Side-chain swaps in a nanobody against NAD(P)H-hydrate dehydratase

The nanobody covers a patch of helices and adjoining loops on NAD(P)H-hydrate dehydratase from Blautia sp. OF09-25XD, a surface that mixes long, charged side chains with glycines and alanines. Every structure described here, and every gain, loss or lack of change, is a computational estimate rather than a measurement.

Target sequence: MGGRCCCGTGTFQKPDGKRTARFTVQHTEVPLVLDADALNLIAEDAEILSGCRAEKILTPHVGELARLLHMTIAECQRDPAGSAGRAAEKYQACCVRKDSVTVTAEEGREQYYINTSGSSALATAGSGDVLAGITGAFAAKRQCEKNEKKISLAKTAALAAYAHGKAGEAAEEKSSASYVTASEIIRGLQSI

Starting nanobody: QVKLQESGGGLVQPGESLTLSCAVSVRDFSALLSGWYRQAPGKQREMVASILRRGRTLYLDSVKGRFTVSRDNTKNTVKLQMNSLKPEDTAIYYCNAEGMYRGRAEDYWGQGTQVTVSS

In silico complex, binder last:
């Protein structure tokens, strides 16, 4: 019914400003992954999201999550599932709360996904950018699936977080360093 | 127009209790998150208690066990029961209702009610 499958996703990490962010959000028909500076703009003014018809995935680290919720980082750290769930409800979105243990929450659900993959070696510059990209790719693939085979957006995002962690583990095994770069994580995805 | 109206503030002694009430005239309040924030002079506004659509609550650590937030979607009210009040609870308390509803971002705040705990 409705339309043909439209493969694709929008990932917004560094919009030029609120006007550009609002225009893109209002005209996007594919799932949106909202990260980085886009989250900070939304935290300042949620009206950026008004009129958005697309499914949304938020990928905040704990500091960005605290800003989105008008809470302290300590408050968000004390209840990872609660803070992720509140953001999902506030923004009618899937929330991937990135921390040492990533939690994925979906609006309207009381259950959460807890990521068991990855290691401290993933705490490097650009690792969050890679996660946002993997999440976008998984969401785009989901968008092309037949409805009876389509898993939830939250499960899709949780699988992306898992794949990100497994790729980092694979890259760490090939490296003797105590951390991995974003480029090494991307290469690790090719081996898993 | 006034969409949220707080009441129940006042001057009390340490250890006493107050009940704040927020009358909500926002259509479809049941679809929004709600809660209470406070702002003391010279400080930033902080979340005190939040209550989600399905009743899950979040509290500021310093008020846990003393404060209880509740909502009644049939009467369109949000309440904050404040027990064992301390001088550091002195602030203007604001009721809030927020979230996404029917594709629009909603963010409503009351005008505030003063709570003063003497000494």
């Amino acid at each position: 019914m409705g339309g043909r499958c439209c493969c694709g996703t929008g990932t917004f990490q560094k919009p030029d400003g609120k006007r550009t962010a609002r225009f893109t959000v209002q005209h996007t028909e594919v799932p949106l992954v909202l990260d980085a500076d886009a989250l900070n703009l939304i935290a300042e003014d949620a009206e950026i999201l008004s009129g958005c018809r697309a499914e949304k995935i938020l990928t905040p680290h704990v500091g960005e999550l605290a800003r989105l919720l008008h809470m302290t980082i300590a408050e968000c750290q004390r209840d990872p599932a609660g803070s992720a769930g509140r953001a999902a409800e506030k923004y009618q979105a899937c929330c991937v709360r990135k921390d040492s243990v990533t939690v994925t929450a979906e609006e309207g659900r009381e259950q959460y996904y807890i990521n068991t993959s990855g290691s401290s070696a993933l705490a490097t510059a650009g690792s969050g950018d890679v996660l946002a990209g993997i999440t976008g790719a998984f969401a785009a693939k989901r968008q092309c699936e037949k409805n009876e085979k389509k898993i939830s957006l939250a499960k899709t995002a949780a699988l992306a977080a898992y794949a990100h962690g497994k790729a980092g583990e694979a890259a760490e095994e090939k490296s003797s360093a105590s951390y991995v770069t974003a480029s090494e994580i991307i290469r690790g995805l090719q081996s898993i | 127009q006034v969409k949220l109206q707080e009441s129940g503030g006042g001057l009390v002694q340490p250890g006493e209790s107050l009940t704040l009430s927020c009358a909500v005239s926002v259509r479809d309040f049941s679809a929004l998150l709600s809660g209470w924030y406070r702002q003391a002079p010279g400080k930033q506004r902080e979340m005190v208690a939040s209550i989600l659509r399905r009743g899950r609550t979040l509290y500021l650590d310093s008020v846990k066990g003393r404060f209880t937030v509740s909502r009644d979607n049939t009467k369109n009210t949000v309440k904050l029961q404040m027990n064992s009040l301390k001088p550091e609870d002195t602030a203007i308390y604001y009721c809030n209702a927020e979230g996404m509803y029917r594709g629009r971002a909603e963010d409503y705040w009351g005008q505030g009610t003063q709570v003063t705990v003497s000494s």

Residues are numbered sequentially along each chain, not by an antibody scheme. CDR1, CDR2 and CDR3 are the nanobody's binding loops, and the framework supports them. Each step makes its swaps in the running best and is judged against it.

1. Ala105 in the binder's CDR3 rests against target Ala46, while its backbone hydrogen-bonds to target Ser50. What does A105G do? Result: The swap is predicted to be harmless but brings no gain, so the starting design stays. Glycine keeps the backbone bond and loses the Ala46 contact, and binder Leu60 now meets target Glu75. The alanine methyl group appears dispensable.

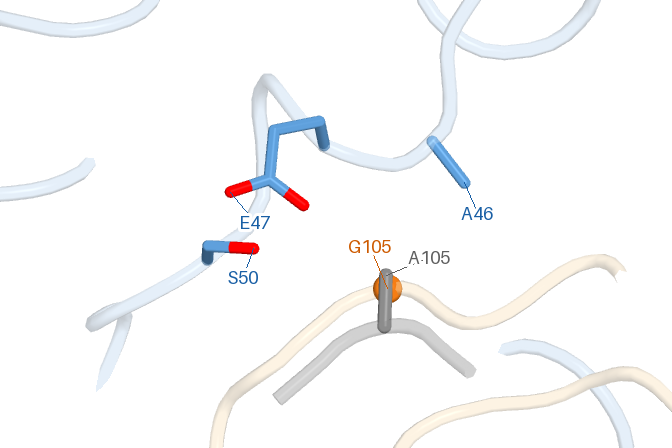
A105G, with the old side chain in gray, the new residue in orange, and target Ala46, Glu47 and Ser50 in blue. Throughout, dashed lines are the polar contacts of just the one model drawn; only those that persist from model to model count as bonds in the text.

2. Leu52 in CDR2 lies against Arg86 and Glu89 on a target helix. How does L52Y fare? Result: It is predicted to be harmful, and leucine stays. The variant cannot be placed reliably on the target, so its contacts are unknown. One possibility is that a tyrosine ring fits poorly in the space leucine fills.

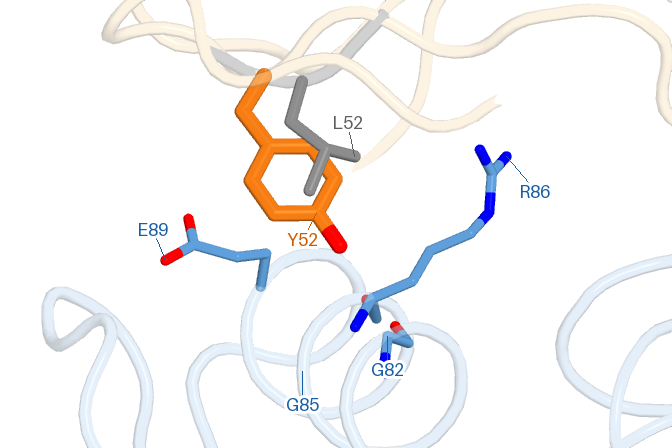
L52Y beside target Gly82, Gly85, Arg86 and Glu89.

3. The binder's Arg53, in CDR2, leans on target Glu89 and forms a salt bridge with target Glu107. What follows from R53G? Result: This swap is also predicted to be harmful and is dropped. No dependable arrangement of the complex emerges. Glycine removes the positive charge facing these acidic residues and may loosen the loop, either of which could account for the loss.

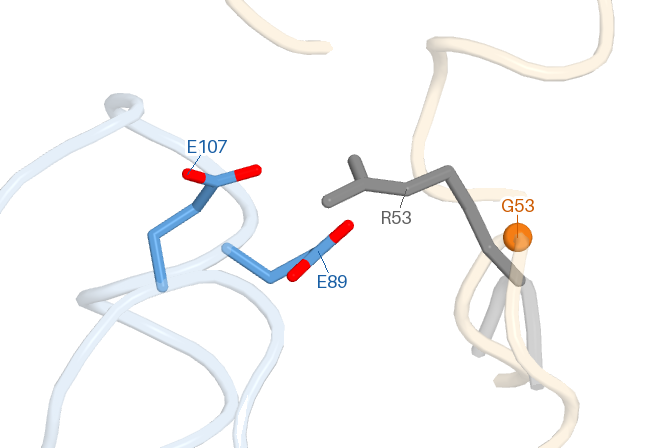
R53G with target Glu89 and Glu107.

4. Leu33 in CDR1 touches target Arg86, Glu89 and Lys90, and Ala105 in CDR3 meets target Ala46 and Ser50. What is the effect of L33N/A105G? Result: The pair is predicted to be harmless, with no advantage, and is not kept. Asn33 only grazes Glu89 and Lys90, while Gly105 retains the backbone bond. Binder Arg54 trades its hydrogen bond to target Gly108 for salt bridges with target Glu89 and Glu107, and binder Asp107 pairs with target Lys90. The binder's own Ser50 loses its bond to target Arg86, so gains and losses may cancel.

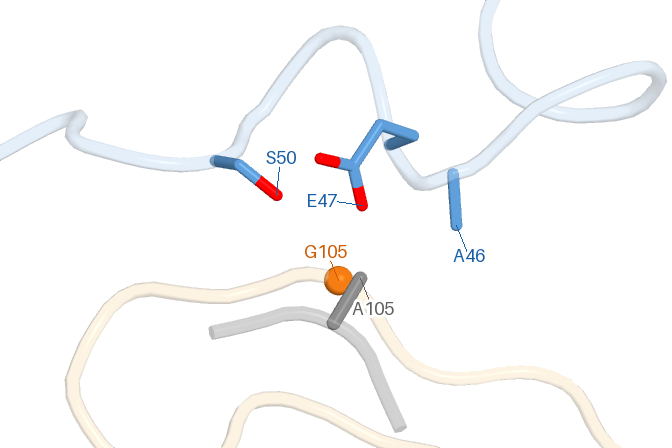
A105G near target Ala46, Glu47 and Ser50.

5. In CDR3, Asn96 has no lasting contact with the target, and Gly103 shares a backbone-to-backbone hydrogen bond with target Gly51. How does N96F/G103N compare? Result: It is predicted to be very helpful and becomes the running best. Phe96 settles against target Arg86, and Asn103 keeps the backbone bond while fitting against Gly51. Binder Tyr37 gains a hydrogen bond to the backbone of target His70, and the backbone of binder Arg53 gains one to target Glu89. An aromatic ring suits arginine's flat, charged end, making Phe96 a plausible contributor, but neither swap is tested alone.

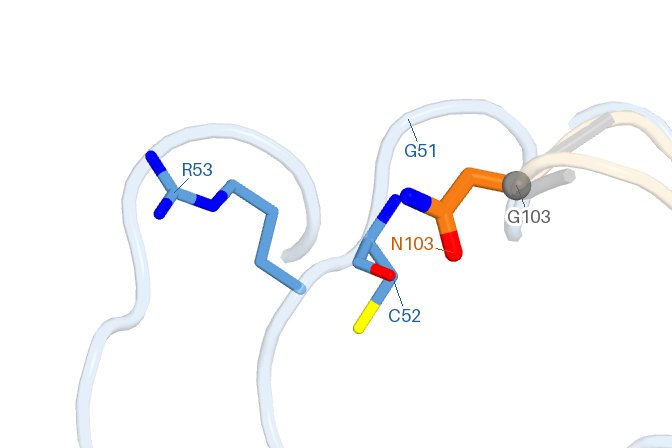
G103N with target Gly51, Cys52 and Arg53.

6. In the running best, CDR1's Leu33 sits against target Glu89 and Lys90. Does L33I change anything? Result: The prediction is a harmless swap with no benefit, and leucine remains. Isoleucine touches the same residues, which suggests that the exact branching of this side chain matters little.

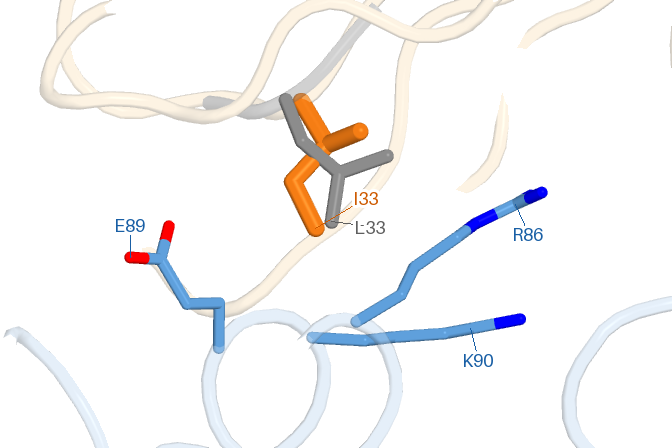
L33I alongside target Arg86, Glu89 and Lys90.

7. Glu98 in CDR3 forms salt bridges with target Arg86 and Lys90 and also lies along the lysine. What happens with E98P? Result: It is predicted to be severely harmful and is discarded. The modelled complex is too uncertain to read. Proline cannot pair with either positive charge and also restricts the backbone, so the loss may reflect charge, loop shape or both.

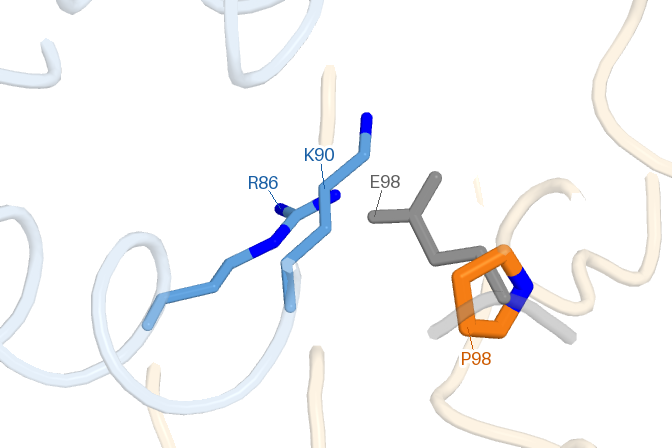
E98P overlaid on the earlier design's pose, with target Arg86 and Lys90.

8. Its CDR3 neighbour Gly99 makes only glancing contact with target Lys90. What comes of G99T? Result: Threonine is predicted to be very harmful, so glycine stays. The variant has no trustworthy placement, and the faint original contact does not explain so large an effect. The loop may need glycine's small size or its unusual backbone angles.

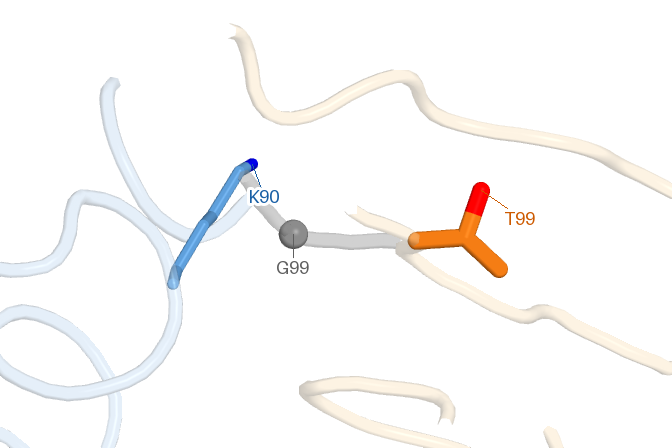
G99T overlaid on the earlier design's pose, with target Lys90.

9. The binder's Ser50, in CDR2, hydrogen-bonds to target Arg86. How does S50T turn out? Result: The swap is predicted to be helpful and joins the running best. Threonine preserves the hydrogen bond and also presses against Arg86. Its extra methyl group probably fills a little space beside the arginine without displacing the hydroxyl.

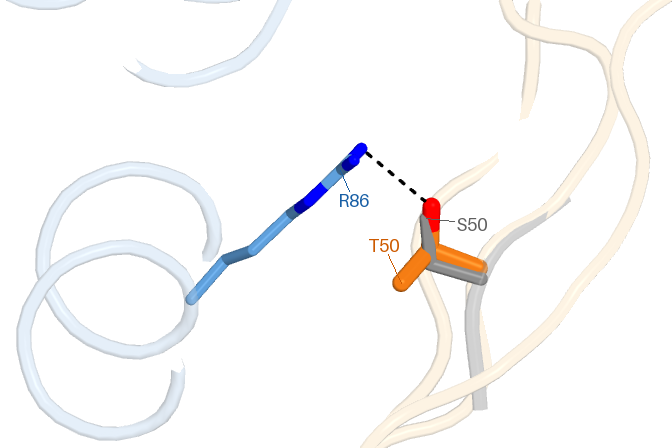
S50T next to target Arg86.

10. In CDR2, Thr50 now bonds to and rests against target Arg86, while Arg56 skims target Asp79, Ala81, Gly82 and Tyr112. What does T50Y/R56G do? Result: Together they are predicted to be very harmful, and neither is kept. Tyr50 touches Arg86 without the hydrogen bond, and Gly56 makes no consistent contact. Binder Phe96 shifts from Arg86 to target His70, binder Glu106 approaches the like-charged target Glu47, and contacts with target Leu49 and Glu75 disappear. Crowding around Arg86 is a reasonable guess, though removing Arg56 may contribute.

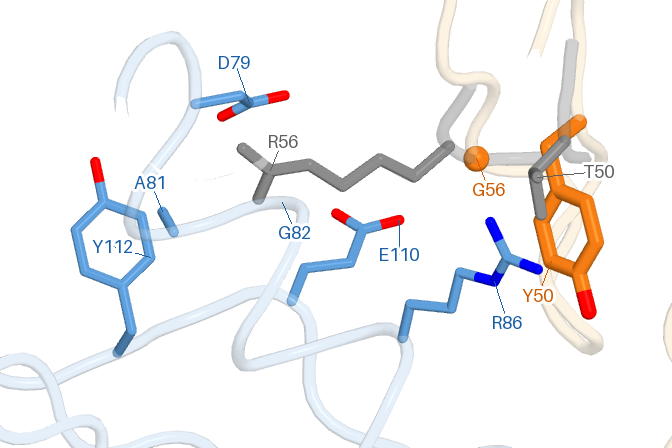
T50Y/R56G with target Asp79, Ala81, Gly82, Arg86, Glu110 and Tyr112.

11. Arg54 in CDR2 only brushes target Glu89 and Gly108. Ala105 in CDR3 still touches target Ala46 and bonds through its backbone to target Ser50. What about R54Y/A105P? Result: This pair is predicted to be helpful, and both swaps are carried forward. Tyr54 spreads across target Glu89, Gly108, Arg109 and Glu110, while Pro105 gives up the hydrogen bond and nestles against target Ala46, Glu47 and Ser50. Binder Leu33 regains target Arg86, and binder Met100 leaves target Leu49. Broader contact from the rings may explain the gain, but their shares cannot be separated.

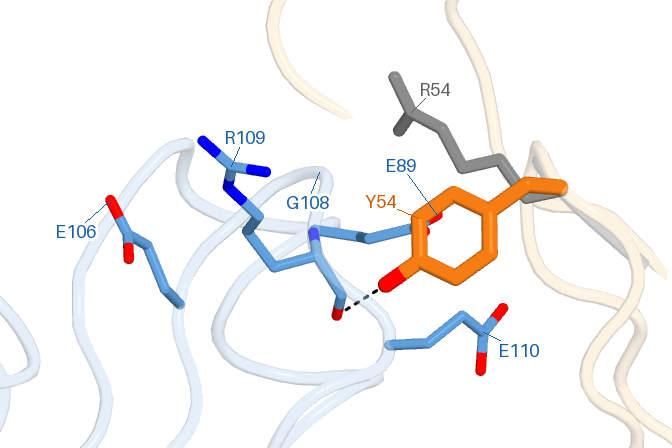
R54Y with target Glu89, Glu106, Gly108, Arg109 and Glu110.

12. Binder Arg53 in CDR2 pairs with target Glu107, lies against target Glu89 and bonds to it through the backbone. Met100 in CDR3 touches target Tyr91 and Gln92 and shares a backbone hydrogen bond with target Lys90. How does R53Y/M100Y fare? Result: The combination is predicted to be severely harmful and is set aside. Its position on the target is unresolved. Losing the arginine's salt bridge would agree with step 3, although tyrosine at 100 could add to the damage.

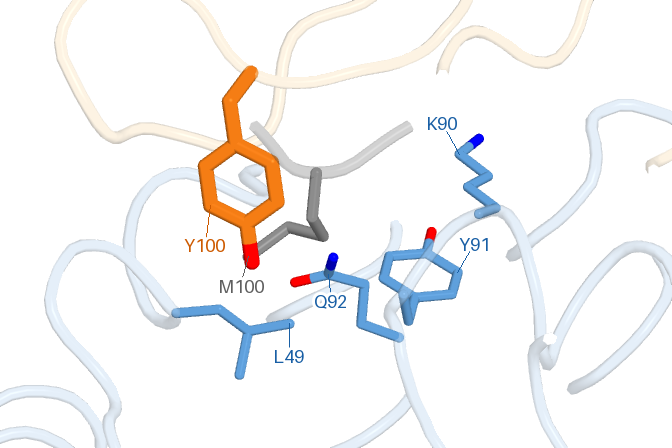
M100Y overlaid on the earlier design's pose, with target Leu49, Lys90, Tyr91 and Gln92.

13. Asn103 in CDR3 touches target Gly51, and their backbones are hydrogen-bonded. What follows from N103M? Result: Methionine is predicted to be harmless but no better, so asparagine stays. Met103 keeps both interactions and also reaches the target's Arg53. The backbone bond survives with glycine, asparagine and methionine, which may be why this side chain has room to vary.

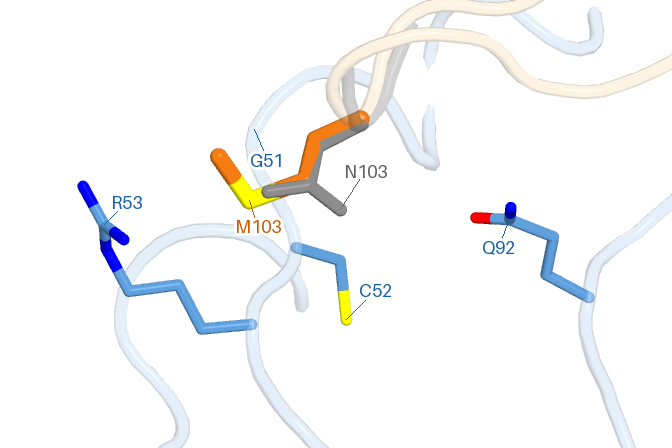
N103M near target Gly51, Cys52, Arg53 and Gln92.

14. Leu58 in CDR2 fits against target Asp79, Gly82 and Arg86. What is the effect of L58Y? Result: It is predicted to be very harmful, and leucine is retained. Of those partners, tyrosine keeps only Gly82. Binder Leu33 loses target Arg86 and binder Met47 loses target Met71, while new contacts appear at target Glu110 and Cys52. The larger ring probably fits badly and nudges the binder out of position.

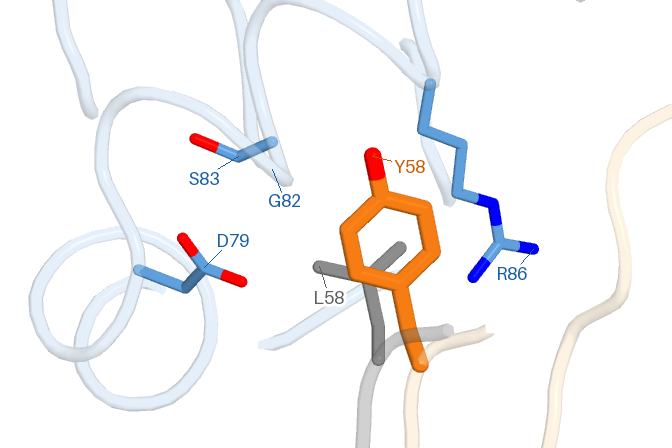
L58Y beside target Asp79, Gly82, Ser83 and Arg86.

15. Leu52 in CDR2 covers target Gly85, Arg86 and Glu89, and Phe96 in CDR3 also lies against Arg86. How does L52P/F96L compare? Result: The swaps are predicted to be strongly harmful and are dropped. Pro52 scarcely reaches Glu89, and Leu96 only grazes Arg86. Binder Arg56 and Leu60 lose contacts too, although binder Arg53 gains a salt bridge with target Glu89. Reduced coverage of the helix is a likely cause, and either swap could be responsible.

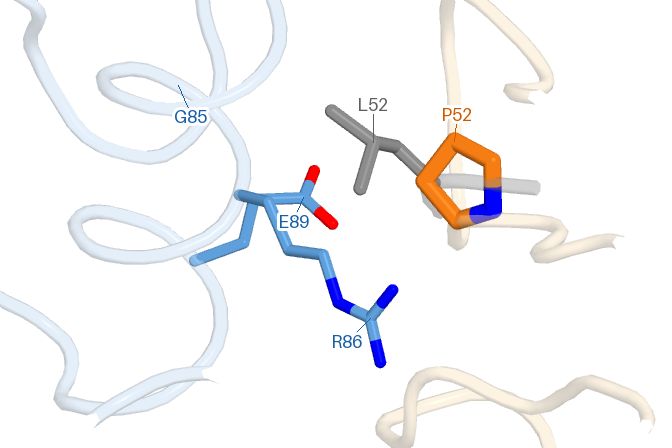
L52P with target Gly85, Arg86 and Glu89.

16. Arg104 in CDR3 rests on target Ser50. What happens with R104Q? Result: This change is predicted to be harmless, leaving the running best as it is. Glutamine hydrogen-bonds to that serine, and binder Asn103 picks up contact with target Cys52. The arginine has no salt bridge to the target to lose, which may explain why a neutral polar residue serves as well.

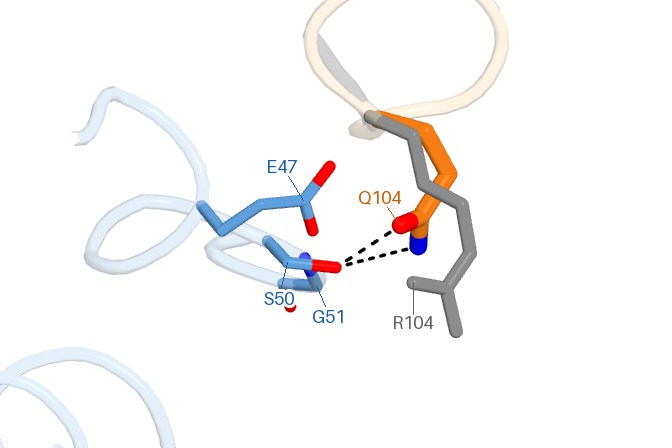
R104Q near target Glu47, Ser50 and Gly51.

17. In CDR2, Tyr54 lies across target Glu89, Gly108, Arg109 and Glu110, and Leu58 meets target Asp79, Gly82 and Arg86. What does Y54H/L58I do? Result: The pair is predicted to be harmless, without improvement, and is not adopted. His54 keeps the loop contacts but loses Glu89, Ile58 keeps Gly82 and Arg86, and binder Leu60 leaves target Glu75. A smaller ring at 54 and another branched aliphatic residue at 58 seem to preserve enough of the fit.

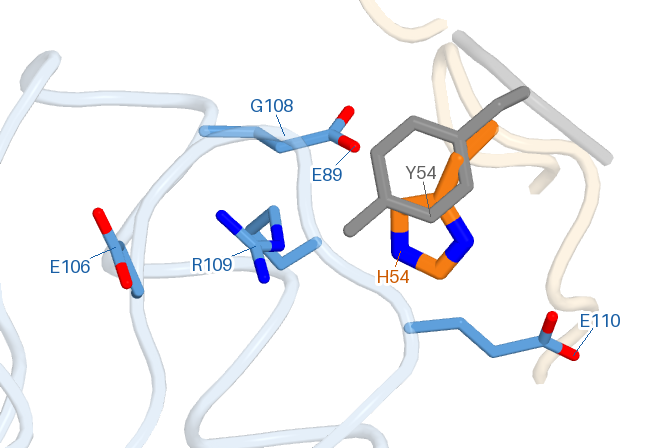
Y54H with target Glu89, Glu106, Gly108, Arg109 and Glu110.

18. CDR2's Leu52 sits against target Gly85, Arg86 and Glu89, while CDR3's Asn103 touches target Gly51 and bonds to its backbone. How does L52N/N103L turn out? Result: It is predicted to be very harmful and is not kept. No reliable complex is available to show why. Suspicion falls on Asn52, since every variant replacing Leu52 does worse and position 103 tolerates hydrophobic methionine, but the swaps are not tested separately.

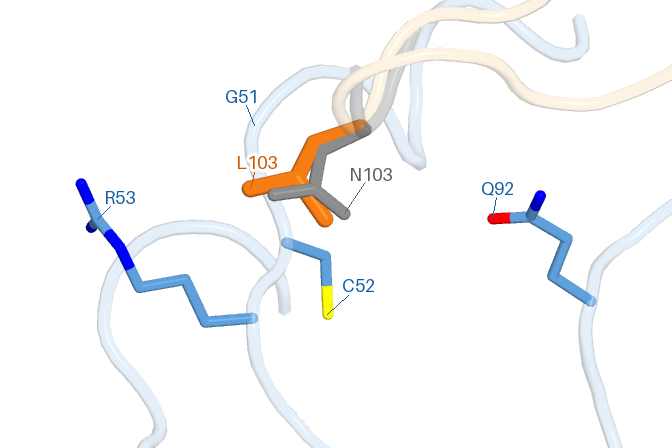
N103L alongside target Gly51, Cys52, Arg53 and Gln92.

The overall best is the design from step 11, carrying S50T/R54Y/N96F/G103N/A105P. It is predicted to be far better than the start, and its interface is modelled with confidence.

Final nanobody: QVKLQESGGGLVQPGESLTLSCAVSVRDFSALLSGWYRQAPGKQREMVATILRYGRTLYLDSVKGRFTVSRDNTKNTVKLQMNSLKPEDTAIYYCFAEGMYRNRPEDYWGQGTQVTVSS

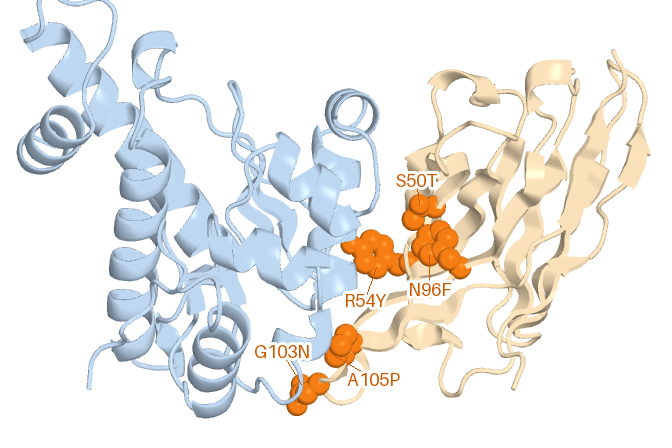
The whole final complex, with the target in pale blue, the binder in pale orange and the side chains that differ from the start as orange spheres.

The predictions favor a binder that closely surrounds the target helix bearing Arg86, Glu89 and Lys90. On the binder, that means an acidic Glu98 to pair with the positive charges, a small hydroxyl-bearing residue at 50, preferably threonine, and branched aliphatic side chains at 52 (leucine) and 58 (leucine or isoleucine). Framework Tyr37 hydrogen-bonds to target Arg86, and binder Arg53 supplies a positive charge for target Glu107. The favored design also has aromatic Phe96 against target Arg86, a flat ring at 54 over the target loop from Gly108 to Glu110, and Pro105 beside target Ala46, although each of these arrives as part of a pair.

Binder positions 33, 103 and 104 appear more forgiving. The predictions argue against tyrosine at 52 or 58, removing the arginine at 53, proline at 98 and threonine in place of Gly99. On the less direct evidence of paired swaps, they also disfavor a bulky ring at 50 and proline or asparagine at 52.